The target was the lysozyme inhibitor LprI N-terminal domain-containing protein from an unclassified Bradyrhizobium.

Target sequence: MRQATSNAGAGSSANHRQVLSLAAGVALLAGVTTAHAQSTGIASCDDFLTKYDACVVSKVPEAQRAMYKTQIDQTRKAWVDMAKNPSTKATMDATCKQTLDATKASLTAYGCSF

Starting nanobody, numbered sequentially along the chain: QVQLVESGGGSVQAGGSLRLSCAASGNIFYFQAIGWFRQGPGKEREGVASIILLVSSTYYTDSVKGRFTISQDNAKNTIYLQMNSLKPEDTAMYFCAGQFTFGKDLLLPRNYDYWGRGTQVTVSS

Structure prediction before any mutation:
């Protein structure tokens, strides 16, 4: 097995994810990204994305956060689309569990728990 | 459906550099990993470099470490392979490939589900 060389990604700047016309409301609290991350409908995928997003917000150094948020958002979009197709949907639980396994060492190095 | 198209191949003298591009026609994050592979004359296809897109972790075969760099540009849906200090032994058709479900070895061709058509790199002595 070839040995992995892990490197923190050098991100290009990433863009802001949302403008909330409803910012209004709540305020509060809320500020947490309850930005409405769309569910994939697959529990293992949603759990991973939620935890990874929390990891980025709390543990990843500020200079890299925007890049990781972009990667999470693009991945979520892809998984939502894959869940709409029965043939790709059938593989998604395994895919998301394997994604966790493949990414865990990098994320644990930041101090995140899964 | 996402397609991968390689570009940037060509001929170069030994010691020179080339940058290959792997452009995706849609959201490249449909793939979990992207890899660069090559096949030289009379040889089997072999892994060169790969990247796990979600965490930007990179992997290289030993013969290219220190000379080749894989990188991702999320805004352009593109993965690059910067190849420096090229040697005649690097002459090959280079392919970009995508992996939907992670295999254990990110440099094994059989773990990749989708393949571009390839771009030729020729390094003359």
């Amino acid at each position: 097995m070839r040995q992995a060389t892990s490197n923190a990604g050098a991100g290009s700047s990433a863009n802001h994810r949302q403008v909330l016309s409803l910012a209004a409301g709540v305020a509060l609290l809320a500020g947490v990204t309850t930005a409405h991350a769309q569910s994939t409908g697959i529990a293992s995928c949603d759990d991973f994305l939620t935890k990874y997003d929390a990891c980025v917000v709390s543990k990843v150094p500020e200079a890299q956060r925007a890049m990781y948020k972009t990667q999470i958002d693009q991945t979520r979009k892809a998984w939502v689309d894959m869940a709409k197709n029965p043939s790709t949907k059938a593989t998604m639980d395994a895919t998301c569990k394997q994604t966790l396994d493949a990414t865990k060492a990098s994320l644990t190095a930041y101090g995140c728990s899964f | 459906q996402v397609q991968l198209v390689e570009s940037g191949g060509g001929s170069v003298q030994a010691g020179g550099s080339l940058r290959l591009s792997c452009a995706a026609s849609g959201n490249i994050f449909y793939f979990q990993a992207i890899g660069w592979f090559r096949q030289g004359p009379g040889k089997e296809r072999e892994g060169v470099a790969s990247i796990i897109l979600l965490v930007s972790s990179t992997y290289y075969t030993d013969s290219v470490k220190g000379r080749f760099t894989i990188s991702q540009d999320n805004a352009k849906n593109t993965i690059y392979l910067q190849m420096n200090s090229l040697k005649p032994e690097d002459t090959a058709m280079y392919f970009c490939a995508g992996q939907f479900t992670f295999g254990k070895d990110l440099l094994l061709p059989r773990n990749y589900d989708y393949w571009g058509r390839g771009t030729q790199v020729t390094v003359s002595s």

All structures were computed models of target and binder together, and all binding outcomes were predicted from them rather than measured.

Trial 1. What V55L did to predicted binding was weaken it relative to the starting design, which remained the reference. In CDR2, V55 had packed against target Y52, T103 and L107, whereas leucine kept only T103. Binder Y30 also lost contacts with target A78 and D81, and binder L54 its backbone hydrogen bond to target Y52. The longer side chain probably fitted poorly enough to shift the binder.

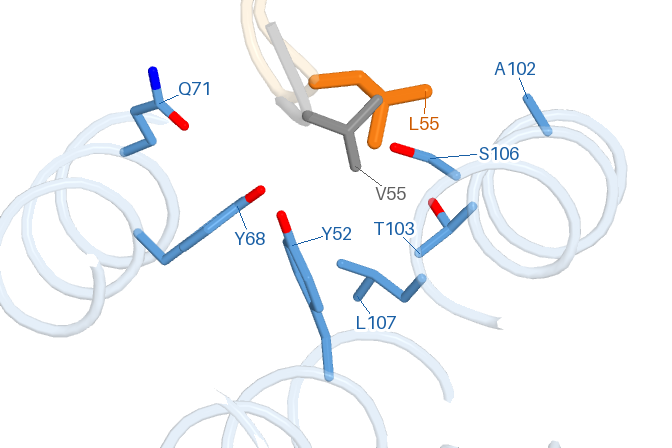
V55L, with the old side chain gray, the new one orange and target residues, including Y52, T103 and L107, blue. Only one of the repeated predictions is pictured each time, with dashes for its possible hydrogen bonds; a bond that most other predictions lack is treated as absent in the text.

Trial 2. Log: N27T vs the reference -> predicted worse. N27 in CDR1 had hydrogen-bonded to the backbone of target Q74, while threonine only grazed target A78. Although also polar, threonine may have lacked the reach of the asparagine amide.

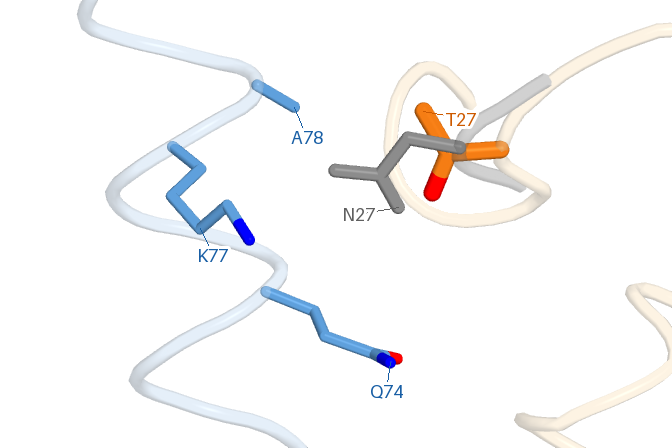
N27T beside target Q74, K77 and A78.

Trial 3. The L54F variant was expected to bind far more weakly than the reference. L54 in CDR2 had nestled among target F48, Y52, Q71, I72 and T75, with its backbone hydrogen-bonded to Y52 and Q71. The variant could not be placed reliably on the target. A rigid ring was plausibly too bulky for this largely hydrophobic space between helices.

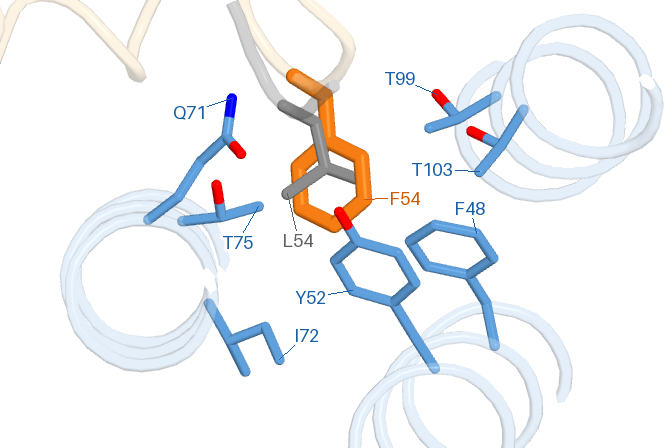
L54F among target residues including F48, Y52, Q71, I72 and T75.

Trial 4. Binding was examined for Y59H, and the computed result was approximate parity with the reference. Neither side chain at this CDR2 position made lasting contact with the target. Binder Q32, S57 and F102 lost contacts with target T95, S106 and T99, respectively, at little apparent cost. The replacement was not carried forward.

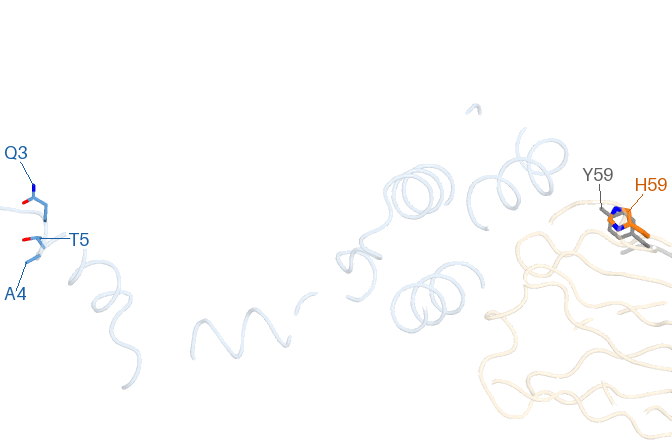
Y59H with target Q3, A4 and T5.

Trial 5. The predicted effect of F100P was to weaken binding. Both phenylalanine and proline at this CDR3 position merely brushed target T95, so the contacts did not explain the loss. Proline restricts the backbone and may have altered the loop carrying binder T101 and F102.

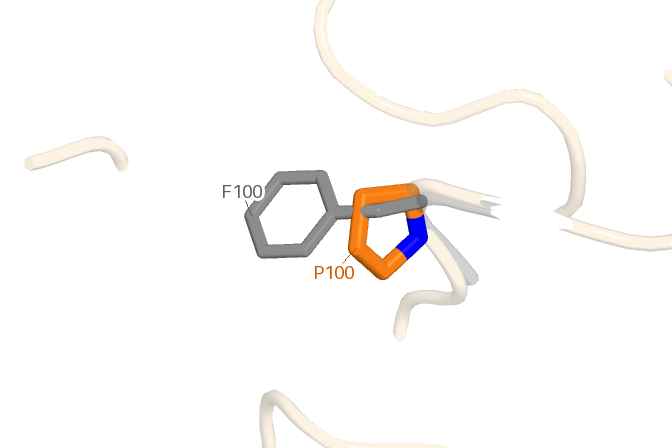
F100P, with no target residue near enough to be drawn.

Trial 6. Log: Y30E vs the reference -> computed to be worse. Y30 in CDR1 had lain against target A78, D81 and M82 and hydrogen-bonded to D81. Glutamate retained only M82, and the hydrogen bond from binder N74 to target Q71 disappeared too. The likely costs were the missing ring and a negative charge where a hydrogen-bond donor had faced aspartate.

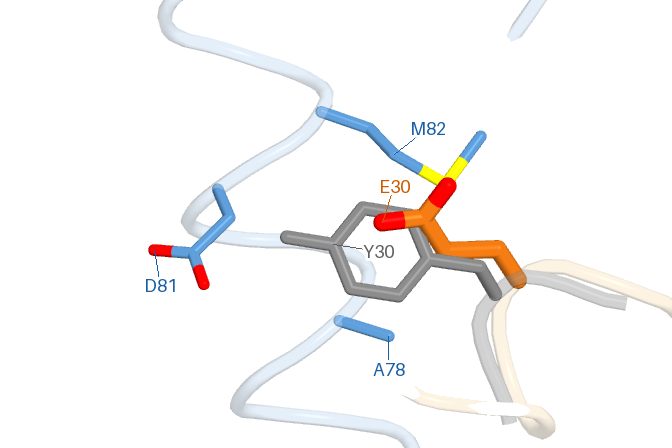
Y30E beside target A78, D81 and M82.

Trial 7. The K104V variant was predicted to show much weaker binding than the reference. K104 in CDR3 had made no persistent contact with the target, and the variant yielded no dependable binding arrangement. No lost contact accounted for this, although a β-branched, nonpolar residue might have changed the loop's shape.

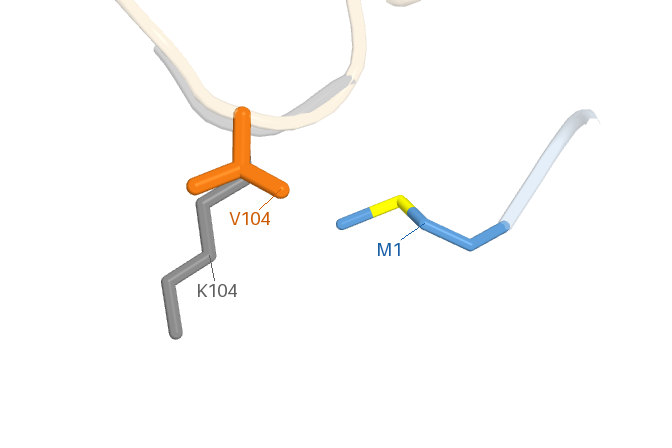
K104V laid onto the earlier design's pose, with target M1.

Trial 8. For T58I, the modelled binding result was a loss relative to the reference. Neither residue at this CDR2 position engaged the target steadily. Elsewhere, binder Q32 gained a hydrogen bond to target W79, but binder L54 and Q72 lost theirs to target Q71, as did binder S57 to target S106. The effect seemed indirect, perhaps arising from how CDR2 was seated.

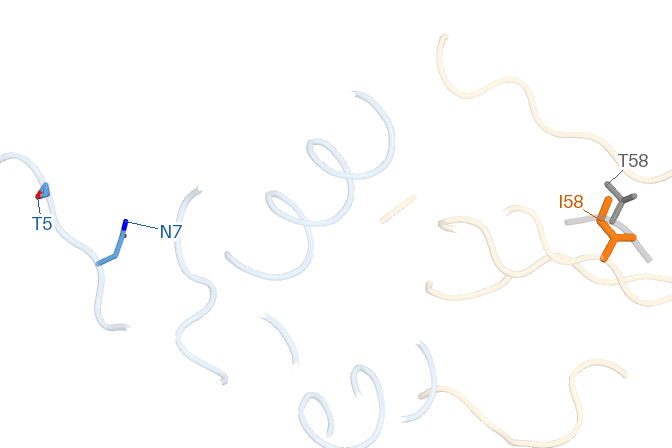
T58I with target T5 and N7.

Trial 9. What N27Y did to predicted binding was weaken it severely. The asparagine had bonded to the backbone of target Q74, but with tyrosine the complex was too uncertain for contacts to be read. Together with N27T, this suggested that a compact amide suited this part of CDR1 better than a short branched residue or a large ring.

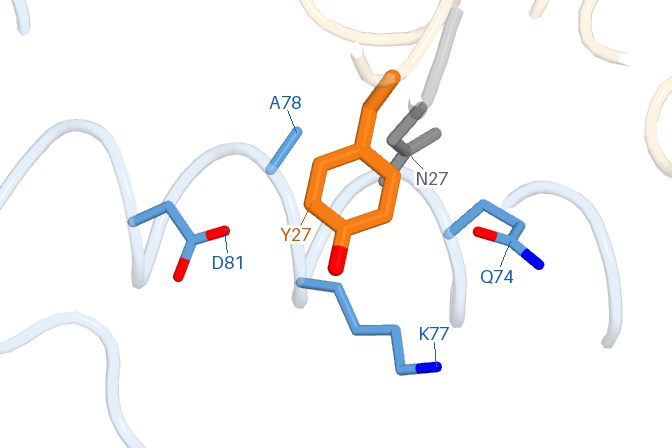
N27Y beside target Q74, K77, A78 and D81.

Trial 10. Log: F102L vs the reference -> predicted better. Leucine in CDR3 rested on target Q98, T99 and A102, just as phenylalanine had, while neighbouring binder T101 gained packing against target T95 and Q98. The smaller hydrophobic side chain may have let the loop settle closer to the helix. The F102L variant became the reference.

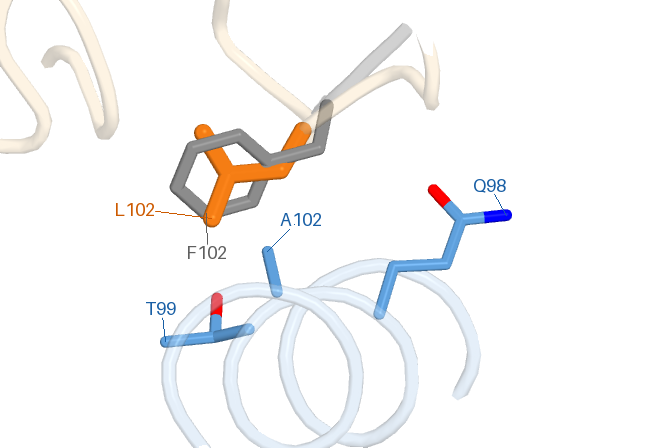
F102L beside target Q98, T99 and A102.

Trial 11. The L53I variant was expected to bind far more weakly than the new reference. The backbone of L53 in CDR2 had hydrogen-bonded to target Q71, which isoleucine scarcely reached. Binder L54 also lost its backbone bonds to target Y52 and Q71, and binder framework residue Q72 its bond to Q71. Moving the side-chain branch next to the backbone probably distorted the loop that presented these polar groups.

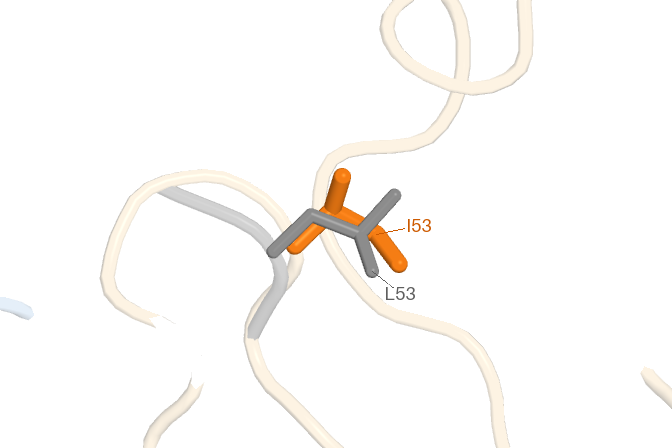
L53I, with no target residue close enough to be shown.

Trial 12. Binding was examined for F29Y, and the prediction was a loss relative to the reference. Either CDR1 ring packed against target Q71, Q74 and T75. With tyrosine, however, the backbones of binder L53 and L54 no longer bonded to target Q71, nor binder S57 to target S106. Accommodating the added hydroxyl may have nudged CDR2 out of register.

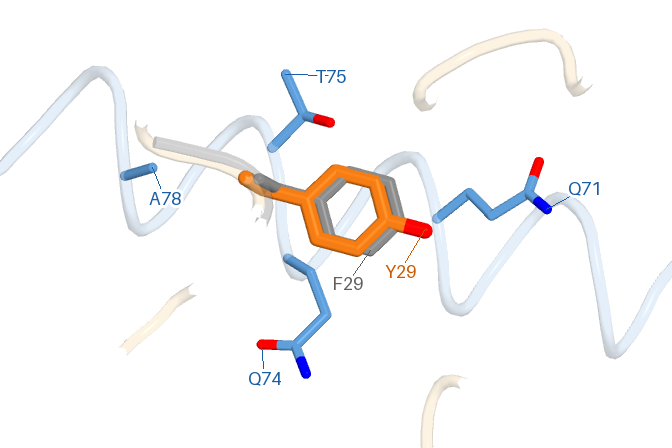
F29Y beside target Q71, Q74, T75 and A78.

Trial 13. The computed effect of S56P was to weaken binding. S56 in CDR2 had hydrogen-bonded to target Q71, whereas proline made only glancing contact. Binder L53 lost its backbone bond to that glutamine, binder L54 exchanged target I72 for T75, and binder V55 came away from target Y52. Proline has no hydroxyl or backbone NH to donate, and its ring probably reshaped the turn as well.

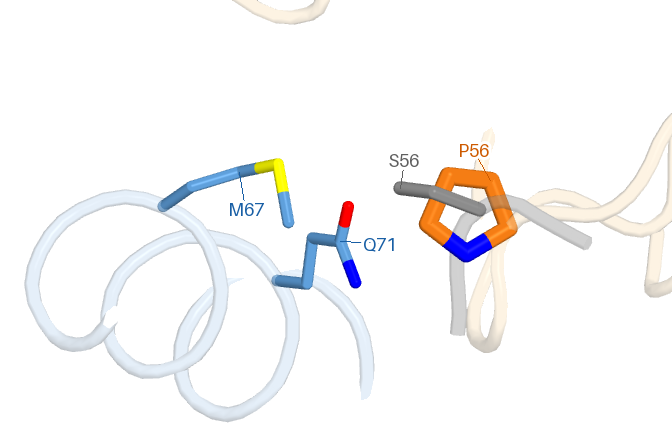
S56P beside target M67 and Q71.

Trial 14. Log: L102Q vs the reference -> predicted far worse. Leucine had covered target Q98, T99 and A102, but glutamine held only Q98. Binder T101 lost its packing against target T95 and Q98, and binder Q32 against target W79. Since the side chains are similar in size, this patch appeared to need a nonpolar partner.

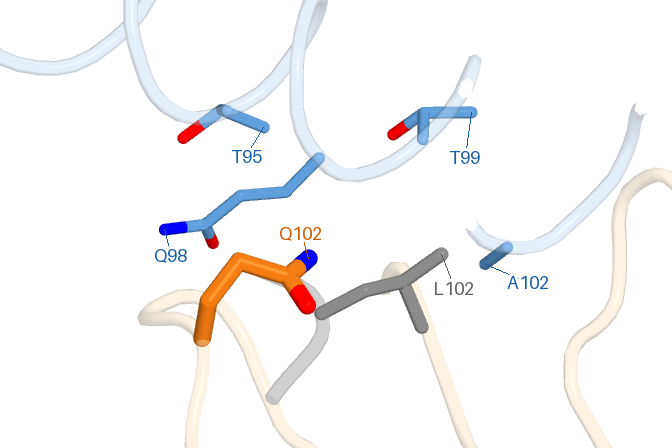
L102Q beside target T95, Q98, T99 and A102.

Trial 15. The S57I variant was predicted to bind more strongly than the reference. This CDR2 position gave up a hydrogen bond to target S106 and packed against target T103 instead, while the packing of binder L54 shifted from target Q71 to T75. Burying nonpolar surface was plausibly worth more than a bond between serines, for which water competes. S57I joined F102L in the reference.

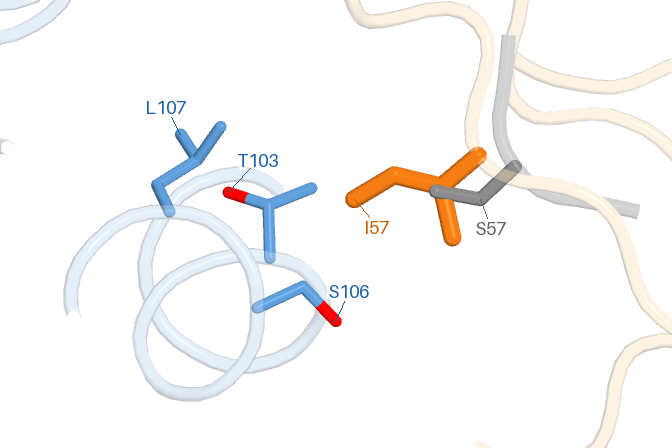
S57I beside target T103, S106 and L107.

Trial 16. For F29W, the computed binding result was a gain over the reference. Tryptophan in CDR1 stayed against target Q71 and Q74 but left T75. Binder V55 gained packing against target F48, and binder N27 lost its bond to the backbone of target Q74. These mixed changes did not clearly explain the gain, though the broad indole may have covered the helix better than phenylalanine without tyrosine's projecting hydroxyl. F29W was carried into the reference.

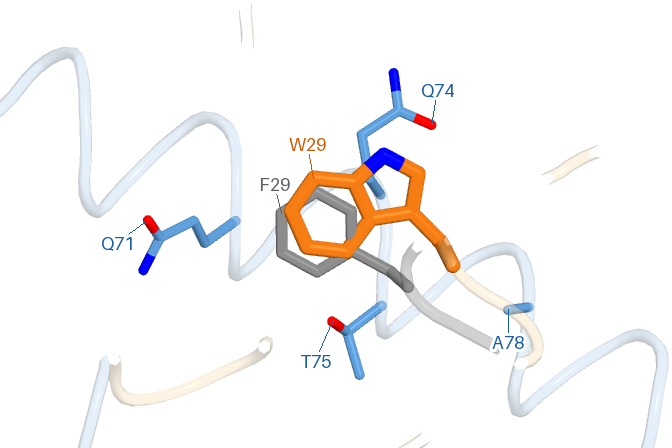
F29W beside target Q71, Q74, T75 and A78.

Trial 17. What L102F did to predicted binding was weaken it greatly. In this reference, L102 had packed against target T95, Q98 and T99 and made a backbone hydrogen bond to T95. Restoring phenylalanine left no trustworthy placement of the binder. The ring had been accommodated in the starting design, so S57I and F29W may together have favored a seating with less room for it. Leucine was kept.

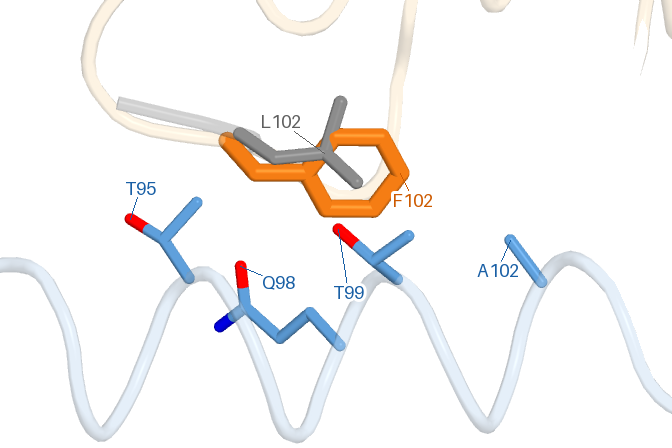
L102F beside target T95, Q98, T99 and A102.

The best design overall was F29W/S57I/F102L, which had a confidently modelled interface and was predicted to bind far better than the start.

Final sequence: QVQLVESGGGSVQAGGSLRLSCAASGNIWYFQAIGWFRQGPGKEREGVASIILLVSITYYTDSVKGRFTISQDNAKNTIYLQMNSLKPEDTAMYFCAGQFTLGKDLLLPRNYDYWGRGTQVTVSS

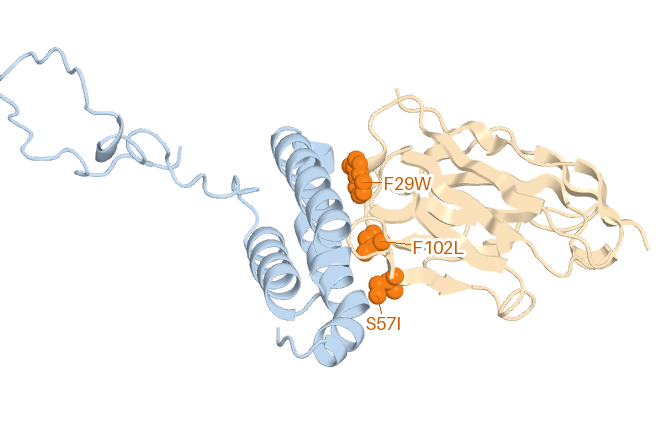
The whole final complex, with the target pale blue, the binder pale orange and the F29W/S57I/F102L side chains as orange spheres.

Against this helical surface, the predictions favored closely fitted aliphatic side chains in CDR2: L54 among target F48, Y52, I72, T75 and W79, V55 against target F48, Y52 and T103, and I57 on target T103. Beside them, target Q71 was the polar hub, hydrogen-bonded to the binder's L54 backbone, S56, and framework Q72 and N74. In CDR1 they favored aromatics, with W29 over target Q71 and Q74, and Y30 supplying both a ring and a hydrogen bond to target D81. In CDR3 they favored a medium-sized nonpolar residue, L102, against target T95, Q98 and T99. Binder Q32 and T101 added hydrogen bonds to target W79 and T91, respectively, though neither was varied.

The predictions disfavored extra bulk at binder positions 54 and 55, tyrosine at 29, glutamate at 30, glutamine or phenylalanine at 102, and proline at 56 or 100. Asparagine was preferred at 27, at least alongside F29. They also favored keeping binder L53, T58 and K104, whose replacement by isoleucine or valine lowered modelled binding even though their side chains made little direct contact with the target.